The target is a DUF1330 domain-containing protein: MTQTNAIILSFDADKAEEFERLFEKEVLPLWRRFKAEGKFVSASLTPVQDGNQGKRGVRDYILHVEVPSMSEHEAFDTNPDFTRFLPKAQEMQVAEPLVFLGQTLFQV

The starting binder is a nanobody: QLQLVESGGGLVQAGGSLRLSCTASGSTYLMGWFRQGPGKEREFVAYIVSSDGFTYYADSVKGRFTISRDNAKNTLYLQMNSLKSEDTAVYYCAALTVSAPLYFVWGKGTRVTVSS

The two are predicted to dock like this:
């Protein structure tokens, strides 16, 4: 069974493009490496365009990572490149992330 | 609701040593130290992973600083040796938890001043 890490990130809308550039520069290469090494099944970051939770001045993102097991999940979160990125991103967030972890029941 | 309380900061002469402590009120999977010097951005110092004890250091402190953790006491330590004036900063304890894996919880900080 694989494991899902699904996270809602909430950023100051005025800083959303800066966050996206920082993510592309500092995190996306690490995502590609983890995927290539079989440590990620999949990973995505999606700006929310519609829904029932939107707030003025806030840009929400859906971050979704599928991993083979918890150890791969922890390995990414504790990787030095990622831990150096986190405080920079955190300065642009308007709230703590909403975090959902679970074992994937069905997947195609 | 995780709380981090630092202690051990103070005034020390260059070449001296100091040991910082940080007690966590709950479980963490990563704990570390960041610092912010006068007029500078907060920068990474070192961290330790709770599950396997893996440590990682910023290049500027490698070989001089040692991070460690007492799991029974939920306490993080930073042994700082061969201190330089450039190490003058407020040192912040930081942690990641299962419920907040992408968002550091910060302590209030403890001030370290290295005089020449």
């Amino acid at each position: 069974m694989t494991q899902t890490n699904a996270i809602i990130l909430s950023f100051d809308a005025d800083k959303a493009e800066e966050f996206e550039r920082l993510f592309e520069k500092e995190v996306l290469p690490l995502w590609r490496r983890f995927k290539a090494e079989g440590k990620f099944v999949s990973a995505s970051l999606t700006p929310v365009q519609d829904g029932n939770q939107g707030k003025r001045g806030v840009r929400d993102y859906i971050l979704h990572v599928e991993v083979p097991s918890m150890s791969e999940h922890e390995a990414f979160d504790t990787n030095p490149d990622f831990t150096r990125f986190l405080p920079k991103a955190q300065e642009m967030q308007v709230a703590e992330p909403l975090v959902f972890l679970g074992q994937t029941l069905f997947q195609v | 609701q995780l709380q981090l309380v630092e202690s051990g900061g103070g005034l020390v002469q260059a070449g001296g040593s100091l040991r910082l402590s940080c007690t966590a009120s709950g479980s963490t999977y990563l704990m570390g130290w960041f610092r912010q010097g006068p007029g500078k951005e907060r920068e990474f110092v070192a961290y330790i992973v709770s599950s396997d004890g893996f440590t990682y250091y910023a290049d500027s402190v490698k070989g001089r600083f040692t991070i460690s953790r007492d799991n029974a006491k939920n306490t993080l330590y930073l042994q700082m040796n061969s201190l330089k004036s450039e190490d003058t900063a407020v040192y912040y304890c930081a942690a990641l938890t299962v419920s907040a894996p992408l968002y550091f919880v910060w302590g209030k900080g403890t001030r370290v001043t290295v005089s020449s």

The site is largely helical, running from target Met70 past acidic Glu74 and Asp77 to Thr78, Pro80, Leu86, Pro87 and Gln90. Beside it lie a target loop carrying Gln93, Glu96 and Pro97, and strand residues such as Ile7 and Val99. Numbering is sequential along each chain, not by an antibody scheme.

Every structure and effect on binding here is a computational call, not a measurement. Each variant mutates the best binder so far, the incumbent, and is judged against it.

Binder Leu30 rests on target Thr78, while binder Tyr47 hydrogen-bonds to that residue's backbone and touches target Pro80 and Thr83. Would threonine in place of Leu30 and glutamine in place of Tyr47 leave binding unaffected? No, it is predicted to drop. No reliable pose emerges; the loss of nonpolar surface around target Thr78 may be responsible.

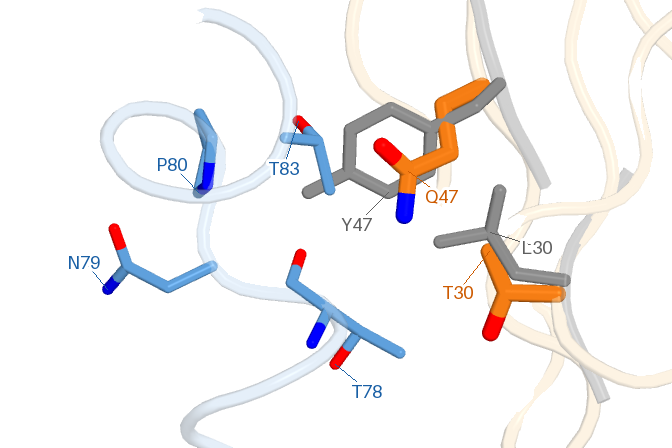
Threonine in place of Leu30 and glutamine in place of Tyr47, laid onto the incumbent's pose, with old side chains gray, new ones orange, and target Thr78, Pro80 and Thr83 blue. Dashes in these pictures mark polar contacts in a single prediction; the text follows the consensus of the predictions, so the two can differ.

Binder Tyr103 lies across target Gln90, Gln93, Ala95, Glu96 and Pro97. Does threonine in place of Tyr103 make a better binder? No, a poorer one is predicted. Its placement is uncertain, but threonine is probably too short to span the surface the ring covers.

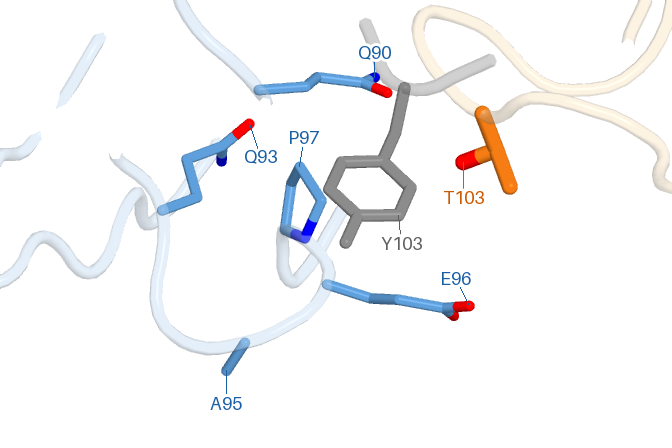
Threonine in place of Tyr103, near target Gln90, Gln93 and Pro97.

Binder Ser51 hydrogen-bonds to target Glu74, and binder Phe104, next to Tyr103, touches target Leu86 and Pro87 while its backbone bonds to Gln90. Do alanine in place of Ser51, phenylalanine in place of Tyr103 and leucine in place of Phe104 weaken binding? Yes, as computed. Two hydroxyls and a ring go together, and without a dependable structure we cannot say which matters.

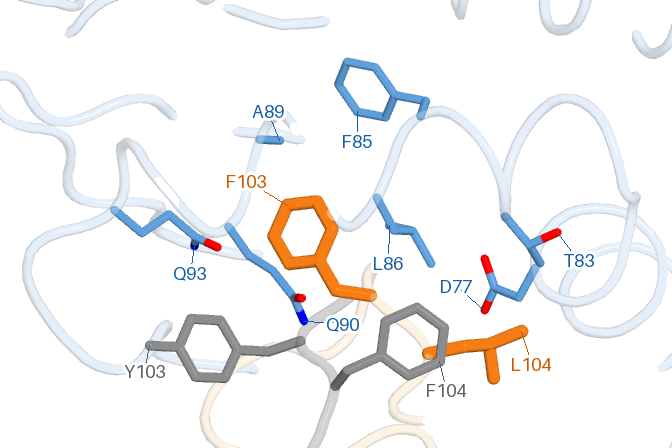
Phenylalanine in place of Tyr103 and leucine in place of Phe104, near target Leu86 and Gln90.

Binder Val98 only grazes target Leu101, as binder Ser99 does target Val99. Would you expect isoleucine in place of both Ser51 and Val98, with phenylalanine in place of Ser99, to loosen the hold? Yes, the modelled hold loosens. The pose is unresolved, though added bulk or losing serine's bond to target Glu74 could contribute.

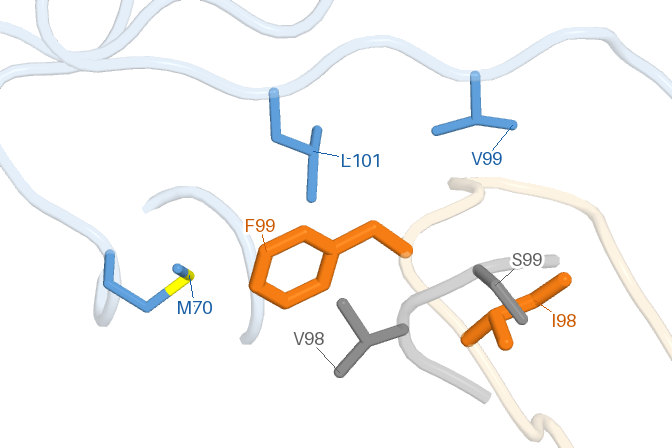
Isoleucine in place of Val98 and phenylalanine in place of Ser99, overlaid on the incumbent's pose near target Met70, Val99 and Leu101.

Both binder Tyr103 and Phe104 contact target Gln90. With arginine in place of Tyr103 and proline in place of Phe104, is binding tightened or loosened? Greatly loosened, by the prediction, with no trustworthy pose. Losing both rings probably hurts, and proline also restricts the backbone and lacks an amide hydrogen.

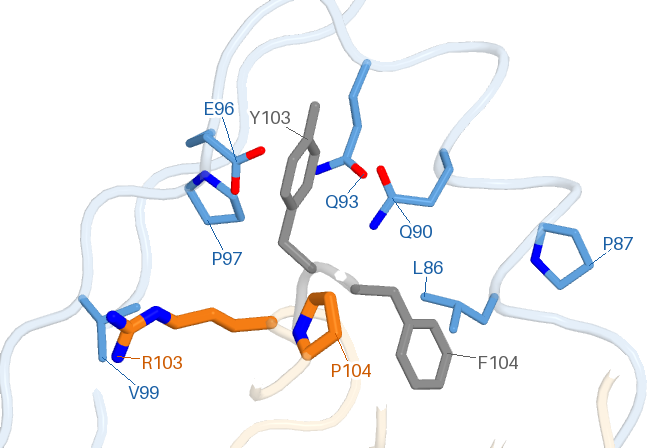
Arginine in place of Tyr103 and proline in place of Phe104, near target Leu86, Gln90 and Pro97.

Binder Tyr56 leans on target Pro80 and hydrogen-bonds to target Arg84. Is it true that valine in place of Tyr56 and leucine in place of Tyr103 leave binding unaffected? No, predicted binding drops. The geometry is uncertain, and either smaller side chain might leave target surface uncovered.

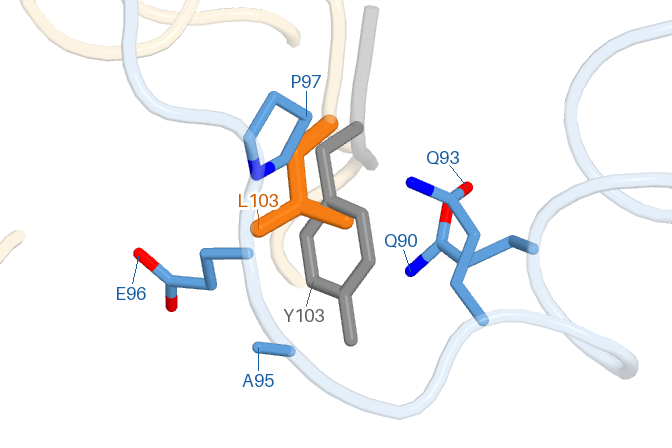
Leucine in place of Tyr103, overlaid on the incumbent's pose near target Gln90, Gln93 and Pro97.

Binder Leu30 meets target Thr78, and binder Pro101 meets target Val99. Is the variant with glutamine in place of Leu30 and valine in place of Pro101 better than the incumbent? No, it is computed to be poorer. No clear pose results; a more polar contact or a floppier loop could be the cause.

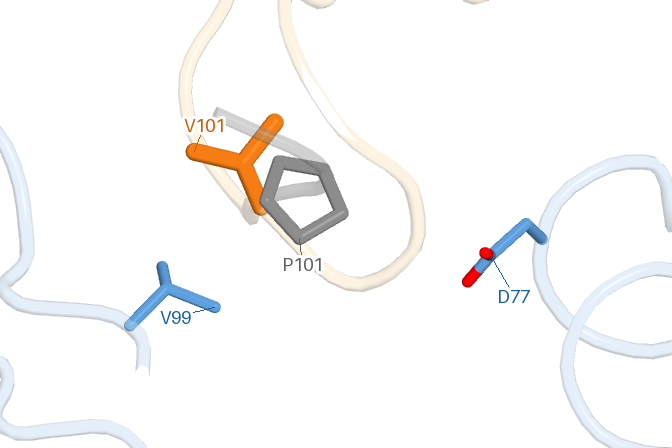
Valine in place of Pro101, near target Asp77 and Val99.

Recall that binder Val98 merely brushes target Leu101. Does arginine in place of Val98 make a weaker binder? Not weaker; far stronger, in fact, by the prediction, and this variant becomes the incumbent. Arg98 forms a salt bridge with target Glu74, and binder Phe44 gains contact with target Arg84. The long, positive side chain likely helps by reaching an acid that valine cannot pair with.

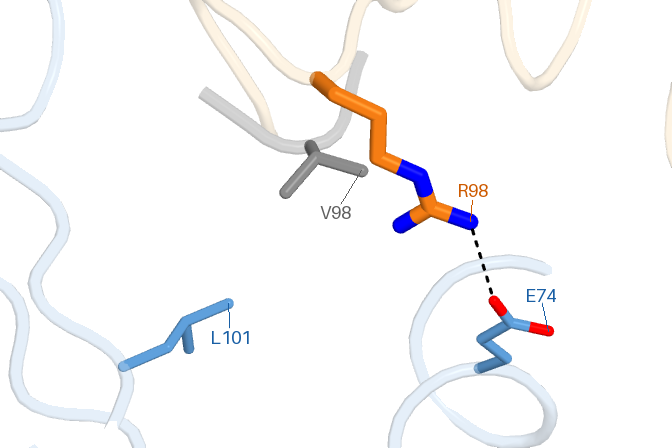
Arginine in place of Val98, near target Glu74 and Leu101.

Binder Val49 touches target Thr78, while Pro101 and Tyr103 meet the target's strand and loop. Would isoleucine in place of Val49, asparagine in place of Pro101 and leucine in place of Tyr103 loosen the hold? Yes, the predicted hold loosens sharply. The binder cannot be placed reliably, perhaps because three packing contacts change at once.

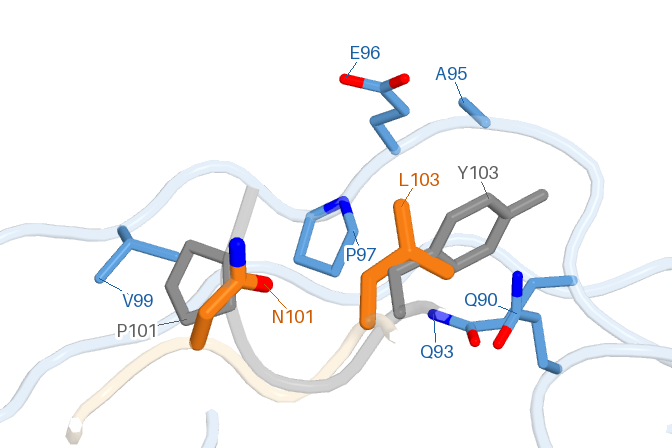
Asparagine in place of Pro101 and leucine in place of Tyr103, near target Gln90, Pro97 and Val99.

Binder Leu102 sits against target Phe82. With glycine in place of Leu102, does binding tighten or loosen? Seemingly neither, in the model, so the incumbent stays. The glycine backbone hydrogen-bonds to target Asp77, and binder Tyr29 and Leu96 gain packing on target Glu74 and Asp77 respectively. Contacts with target Pro80, Arg84 and Ala95 are lost elsewhere, so the changes plausibly cancel.

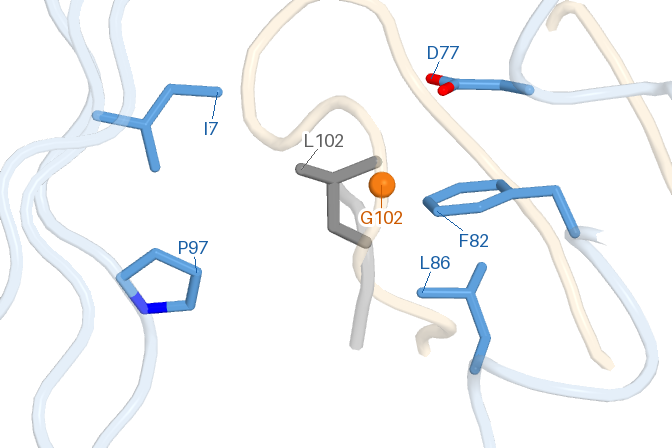
Glycine in place of Leu102, near target Ile7, Asp77 and Phe82.

Binder Ala100 scarcely reaches target Glu96. Would leucine in place of Ala100 leave binding as it is? No, computed binding drops. Leucine does settle against target Glu96, so the contacts do not explain the loss.

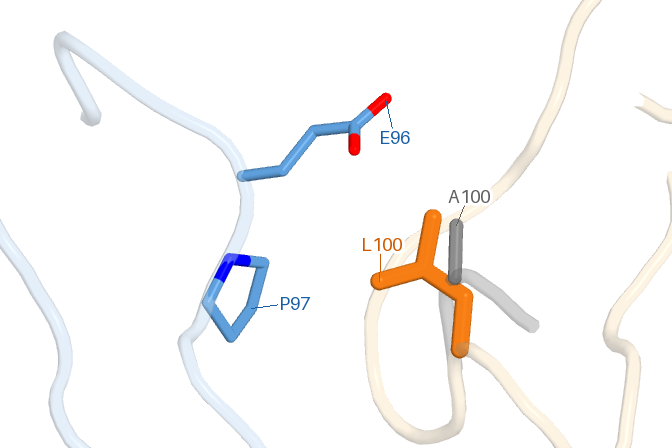
Leucine in place of Ala100, near target Glu96 and Pro97.

Binder Leu102 still touches target Phe82, and Tyr103 covers the target loop. Do tryptophan in place of Leu102 and leucine in place of Tyr103 give a better binder? No, a far poorer one is predicted. The pose shifts, with tryptophan reaching among target Ile7, Leu9, Phe19, Phe23, Leu63 and Phe85, while Leu103 keeps only target Glu96 and Pro97. That hydrophobic burial apparently fails to offset the shift or the missing tyrosine.

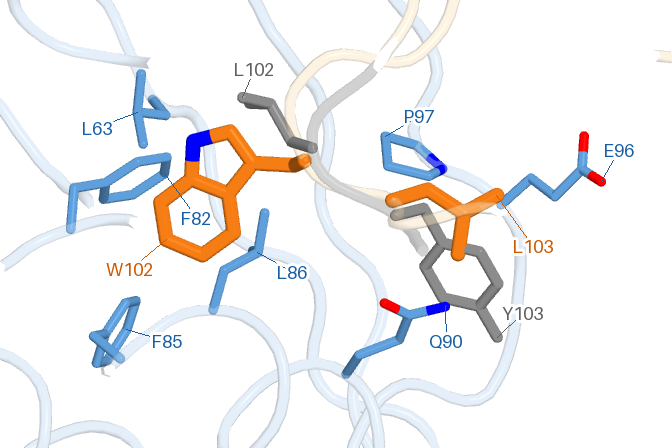
Tryptophan in place of Leu102 and leucine in place of Tyr103, near target Leu63, Phe82, Phe85 and Pro97.

Binder Tyr56 contacts target Pro80 and Arg84, while Ala100 skims target Glu96 and Leu102 meets target Phe82. Do tryptophan in place of Tyr56, leucine in place of Ala100 and glycine in place of Leu102 weaken binding? No, predicted binding is stronger, and all three pass into the new incumbent. Trp56 keeps target Pro80 but loses the Arg84 bond, Leu100 lies on target Glu96 and Pro97, and Gly102 bonds to target Asp77. Since the glycine alone is neutral and the leucine alone unfavorable, the gain may come from tryptophan or from the combination.

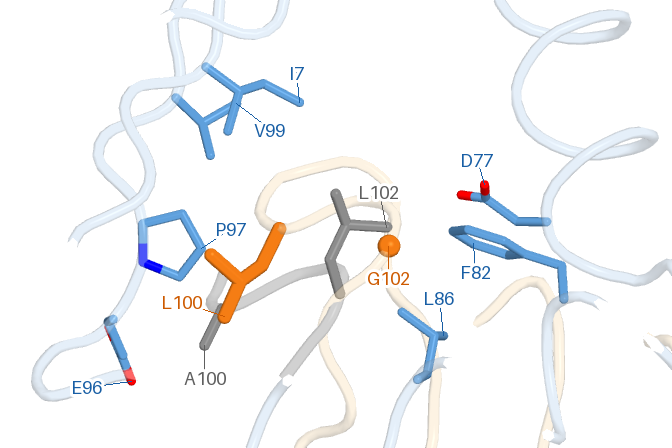
Leucine in place of Ala100 and glycine in place of Leu102, near target Asp77, Phe82, Glu96 and Pro97.

Binder Tyr47 bonds to the backbone of target Thr78, and Tyr103 spans target Gln90 to Pro97. Would you expect arginine in place of Tyr47 and valine in place of Tyr103 to loosen the hold? Yes, the computed hold is much looser. No convincing pose appears, possibly because aromatic packing disappears from two separate patches.

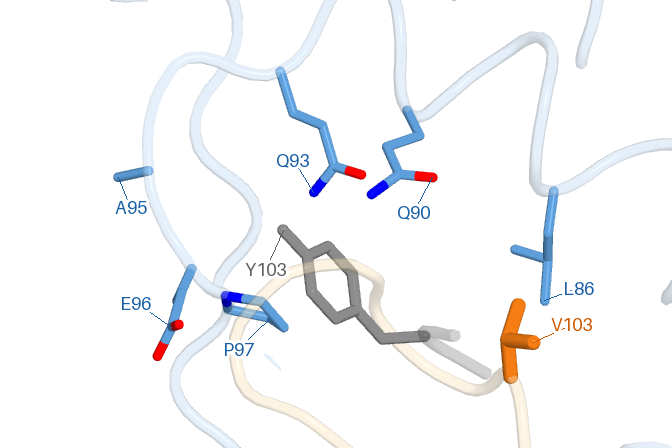
Valine in place of Tyr103, near target Gln90, Gln93 and Pro97.

Binder Tyr47 and Val49 share target Thr78, and Leu100 touches target Glu96 and Pro97. With phenylalanine in place of Tyr47, tyrosine in place of Val49 and aspartate in place of Leu100, is binding tightened or loosened? Much loosened, by the look of the model. With the pose in doubt, a lost hydrogen bond, crowding and repulsion from target Glu96 are all candidates.

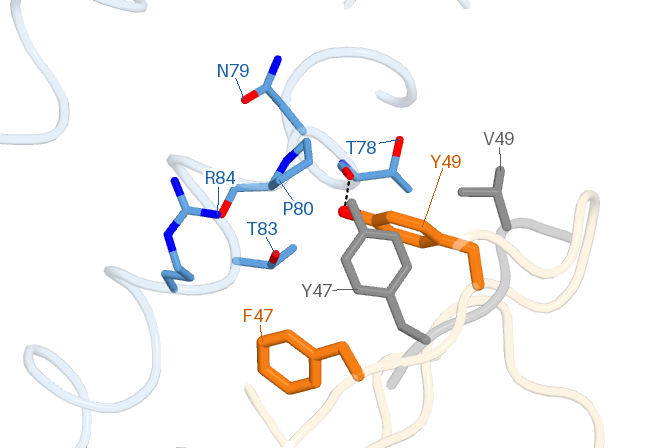
Phenylalanine in place of Tyr47 and tyrosine in place of Val49, near target Thr78, Pro80 and Thr83.

Binder Phe54 has no consistent target contact, and Trp56 rests on target Pro80. Is it true that serine in place of Phe54 and isoleucine in place of Trp56 leave binding unaffected? No, it is predicted to rise, and both mutations are carried forward. Ile56 still touches target Pro80, binder Tyr47 stops doing so, and Ser54 finds no lasting partner. These contacts offer no clear reason for the gain.

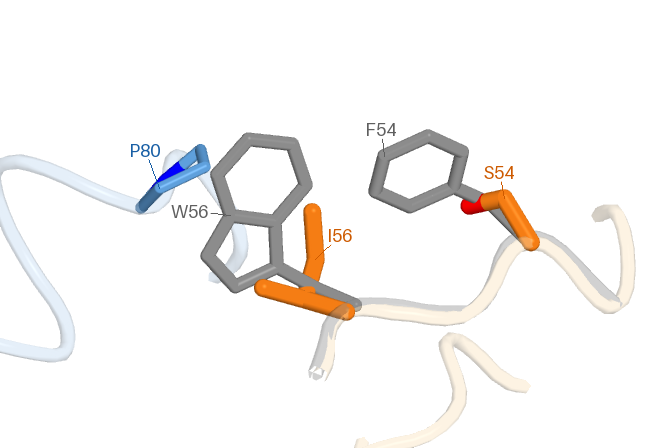
Serine in place of Phe54 and isoleucine in place of Trp56, with target Pro80.

Binder Val49 meets target Thr78, while Tyr103 covers the target loop and Phe104 covers target Thr83, Leu86 and Pro87. Do leucine in place of Val49, methionine in place of Tyr103 and serine in place of Phe104 improve on the incumbent? No, predicted binding is far poorer. The arrangement is uncertain, but removing the paired rings is a likely contributor.

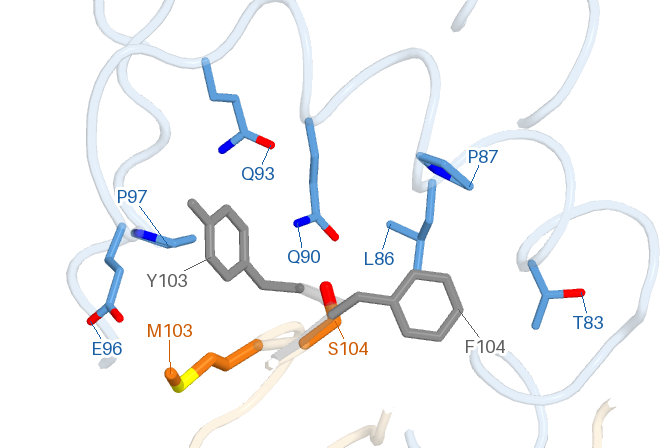
Methionine in place of Tyr103 and serine in place of Phe104, overlaid on the incumbent's pose near target Leu86, Gln90 and Pro97.

Binder Leu96 touches target Asp77 and Leu86, while Tyr47 holds target Thr78 and Thr83, and Tyr103 the target loop. Do serine in place of Tyr47, isoleucine in place of Leu96 and glutamine in place of Tyr103 make a weaker binder? Yes, far weaker, as modelled. Ser47 has no stable contact, Ile96 keeps both partners, and Gln103 hydrogen-bonds to target Gln93 but loses Glu96. The missing tyrosines seem the likelier cause.

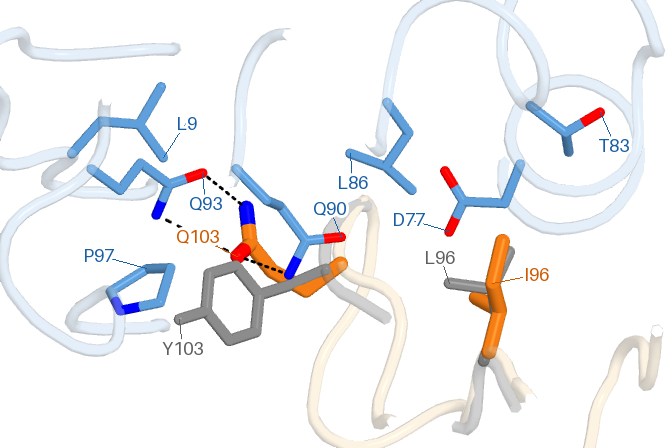
Isoleucine in place of Leu96 and glutamine in place of Tyr103, near target Asp77, Leu86 and Gln93.

Binder Leu96 thus borders both an acid and a leucine on the target. Would lysine in place of Leu96 loosen the hold? Yes, the predicted hold loosens greatly. Lysine forms a salt bridge with target Asp77 and bonds to its backbone, but leaves target Leu86, while binder Pro101 loses target Met70. The new bonds probably cannot repay the lost packing and the cost of stripping water from a charge.

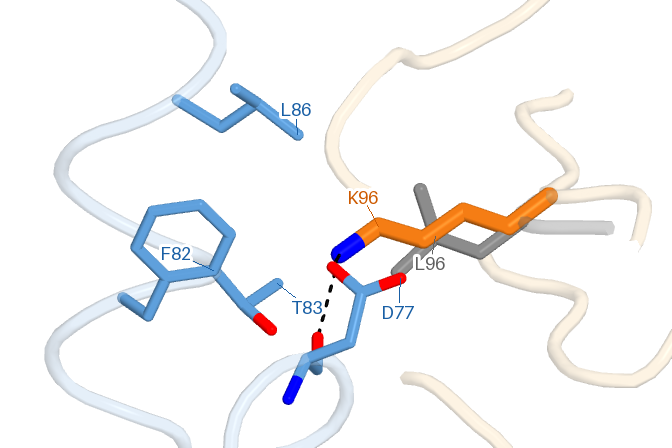
Lysine in place of Leu96, near target Asp77, Phe82 and Leu86.

The best design overall has serine in place of Phe54, isoleucine in place of Tyr56, arginine in place of Val98, leucine in place of Ala100 and glycine in place of Leu102. Its interface is modelled with confidence, and it is predicted to bind far better than the start.

Its sequence is: QLQLVESGGGLVQAGGSLRLSCTASGSTYLMGWFRQGPGKEREFVAYIVSSDGSTIYADSVKGRFTISRDNAKNTLYLQMNSLKSEDTAVYYCAALTRSLPGYFVWGKGTRVTVSS

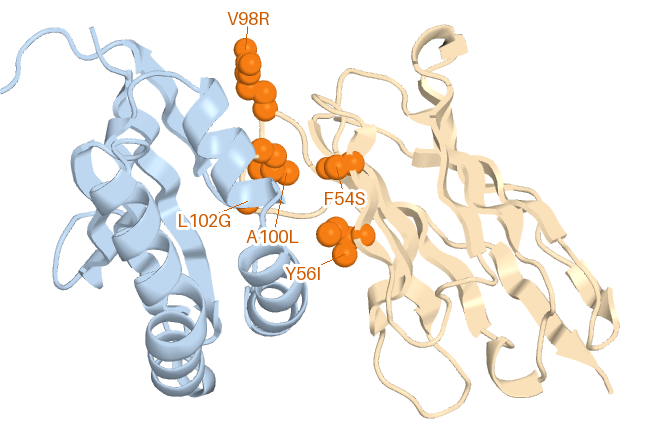
The whole final complex, with the target pale blue, the binder pale orange and side chains that differ from the start as orange spheres.

So what does this target want from a binder? The predictions most clearly favor arginine at binder position 98, paired with target Glu74, nonpolar leucine at 96 against target Asp77 and Leu86, and tyrosine at 103 across target Gln90 and the loop. On evidence from combined mutations only, they also favor keeping binder Phe104 on target Leu86 and Pro87, binder Pro101 on target Val99, and binder Leu30, Tyr47 and Val49 around target Thr78. Binder position 56 needs no ring to meet target Pro80, glycine suffices at 102, and leucine at 100 is favored only alongside other mutations.

The predictions argue against lysine at 96 and against replacing the binder's aromatic side chains at 47, 103 and 104. Extra contacts are no guarantee: a new salt bridge or a deeply buried ring can accompany much weaker predicted binding when existing packing is given up.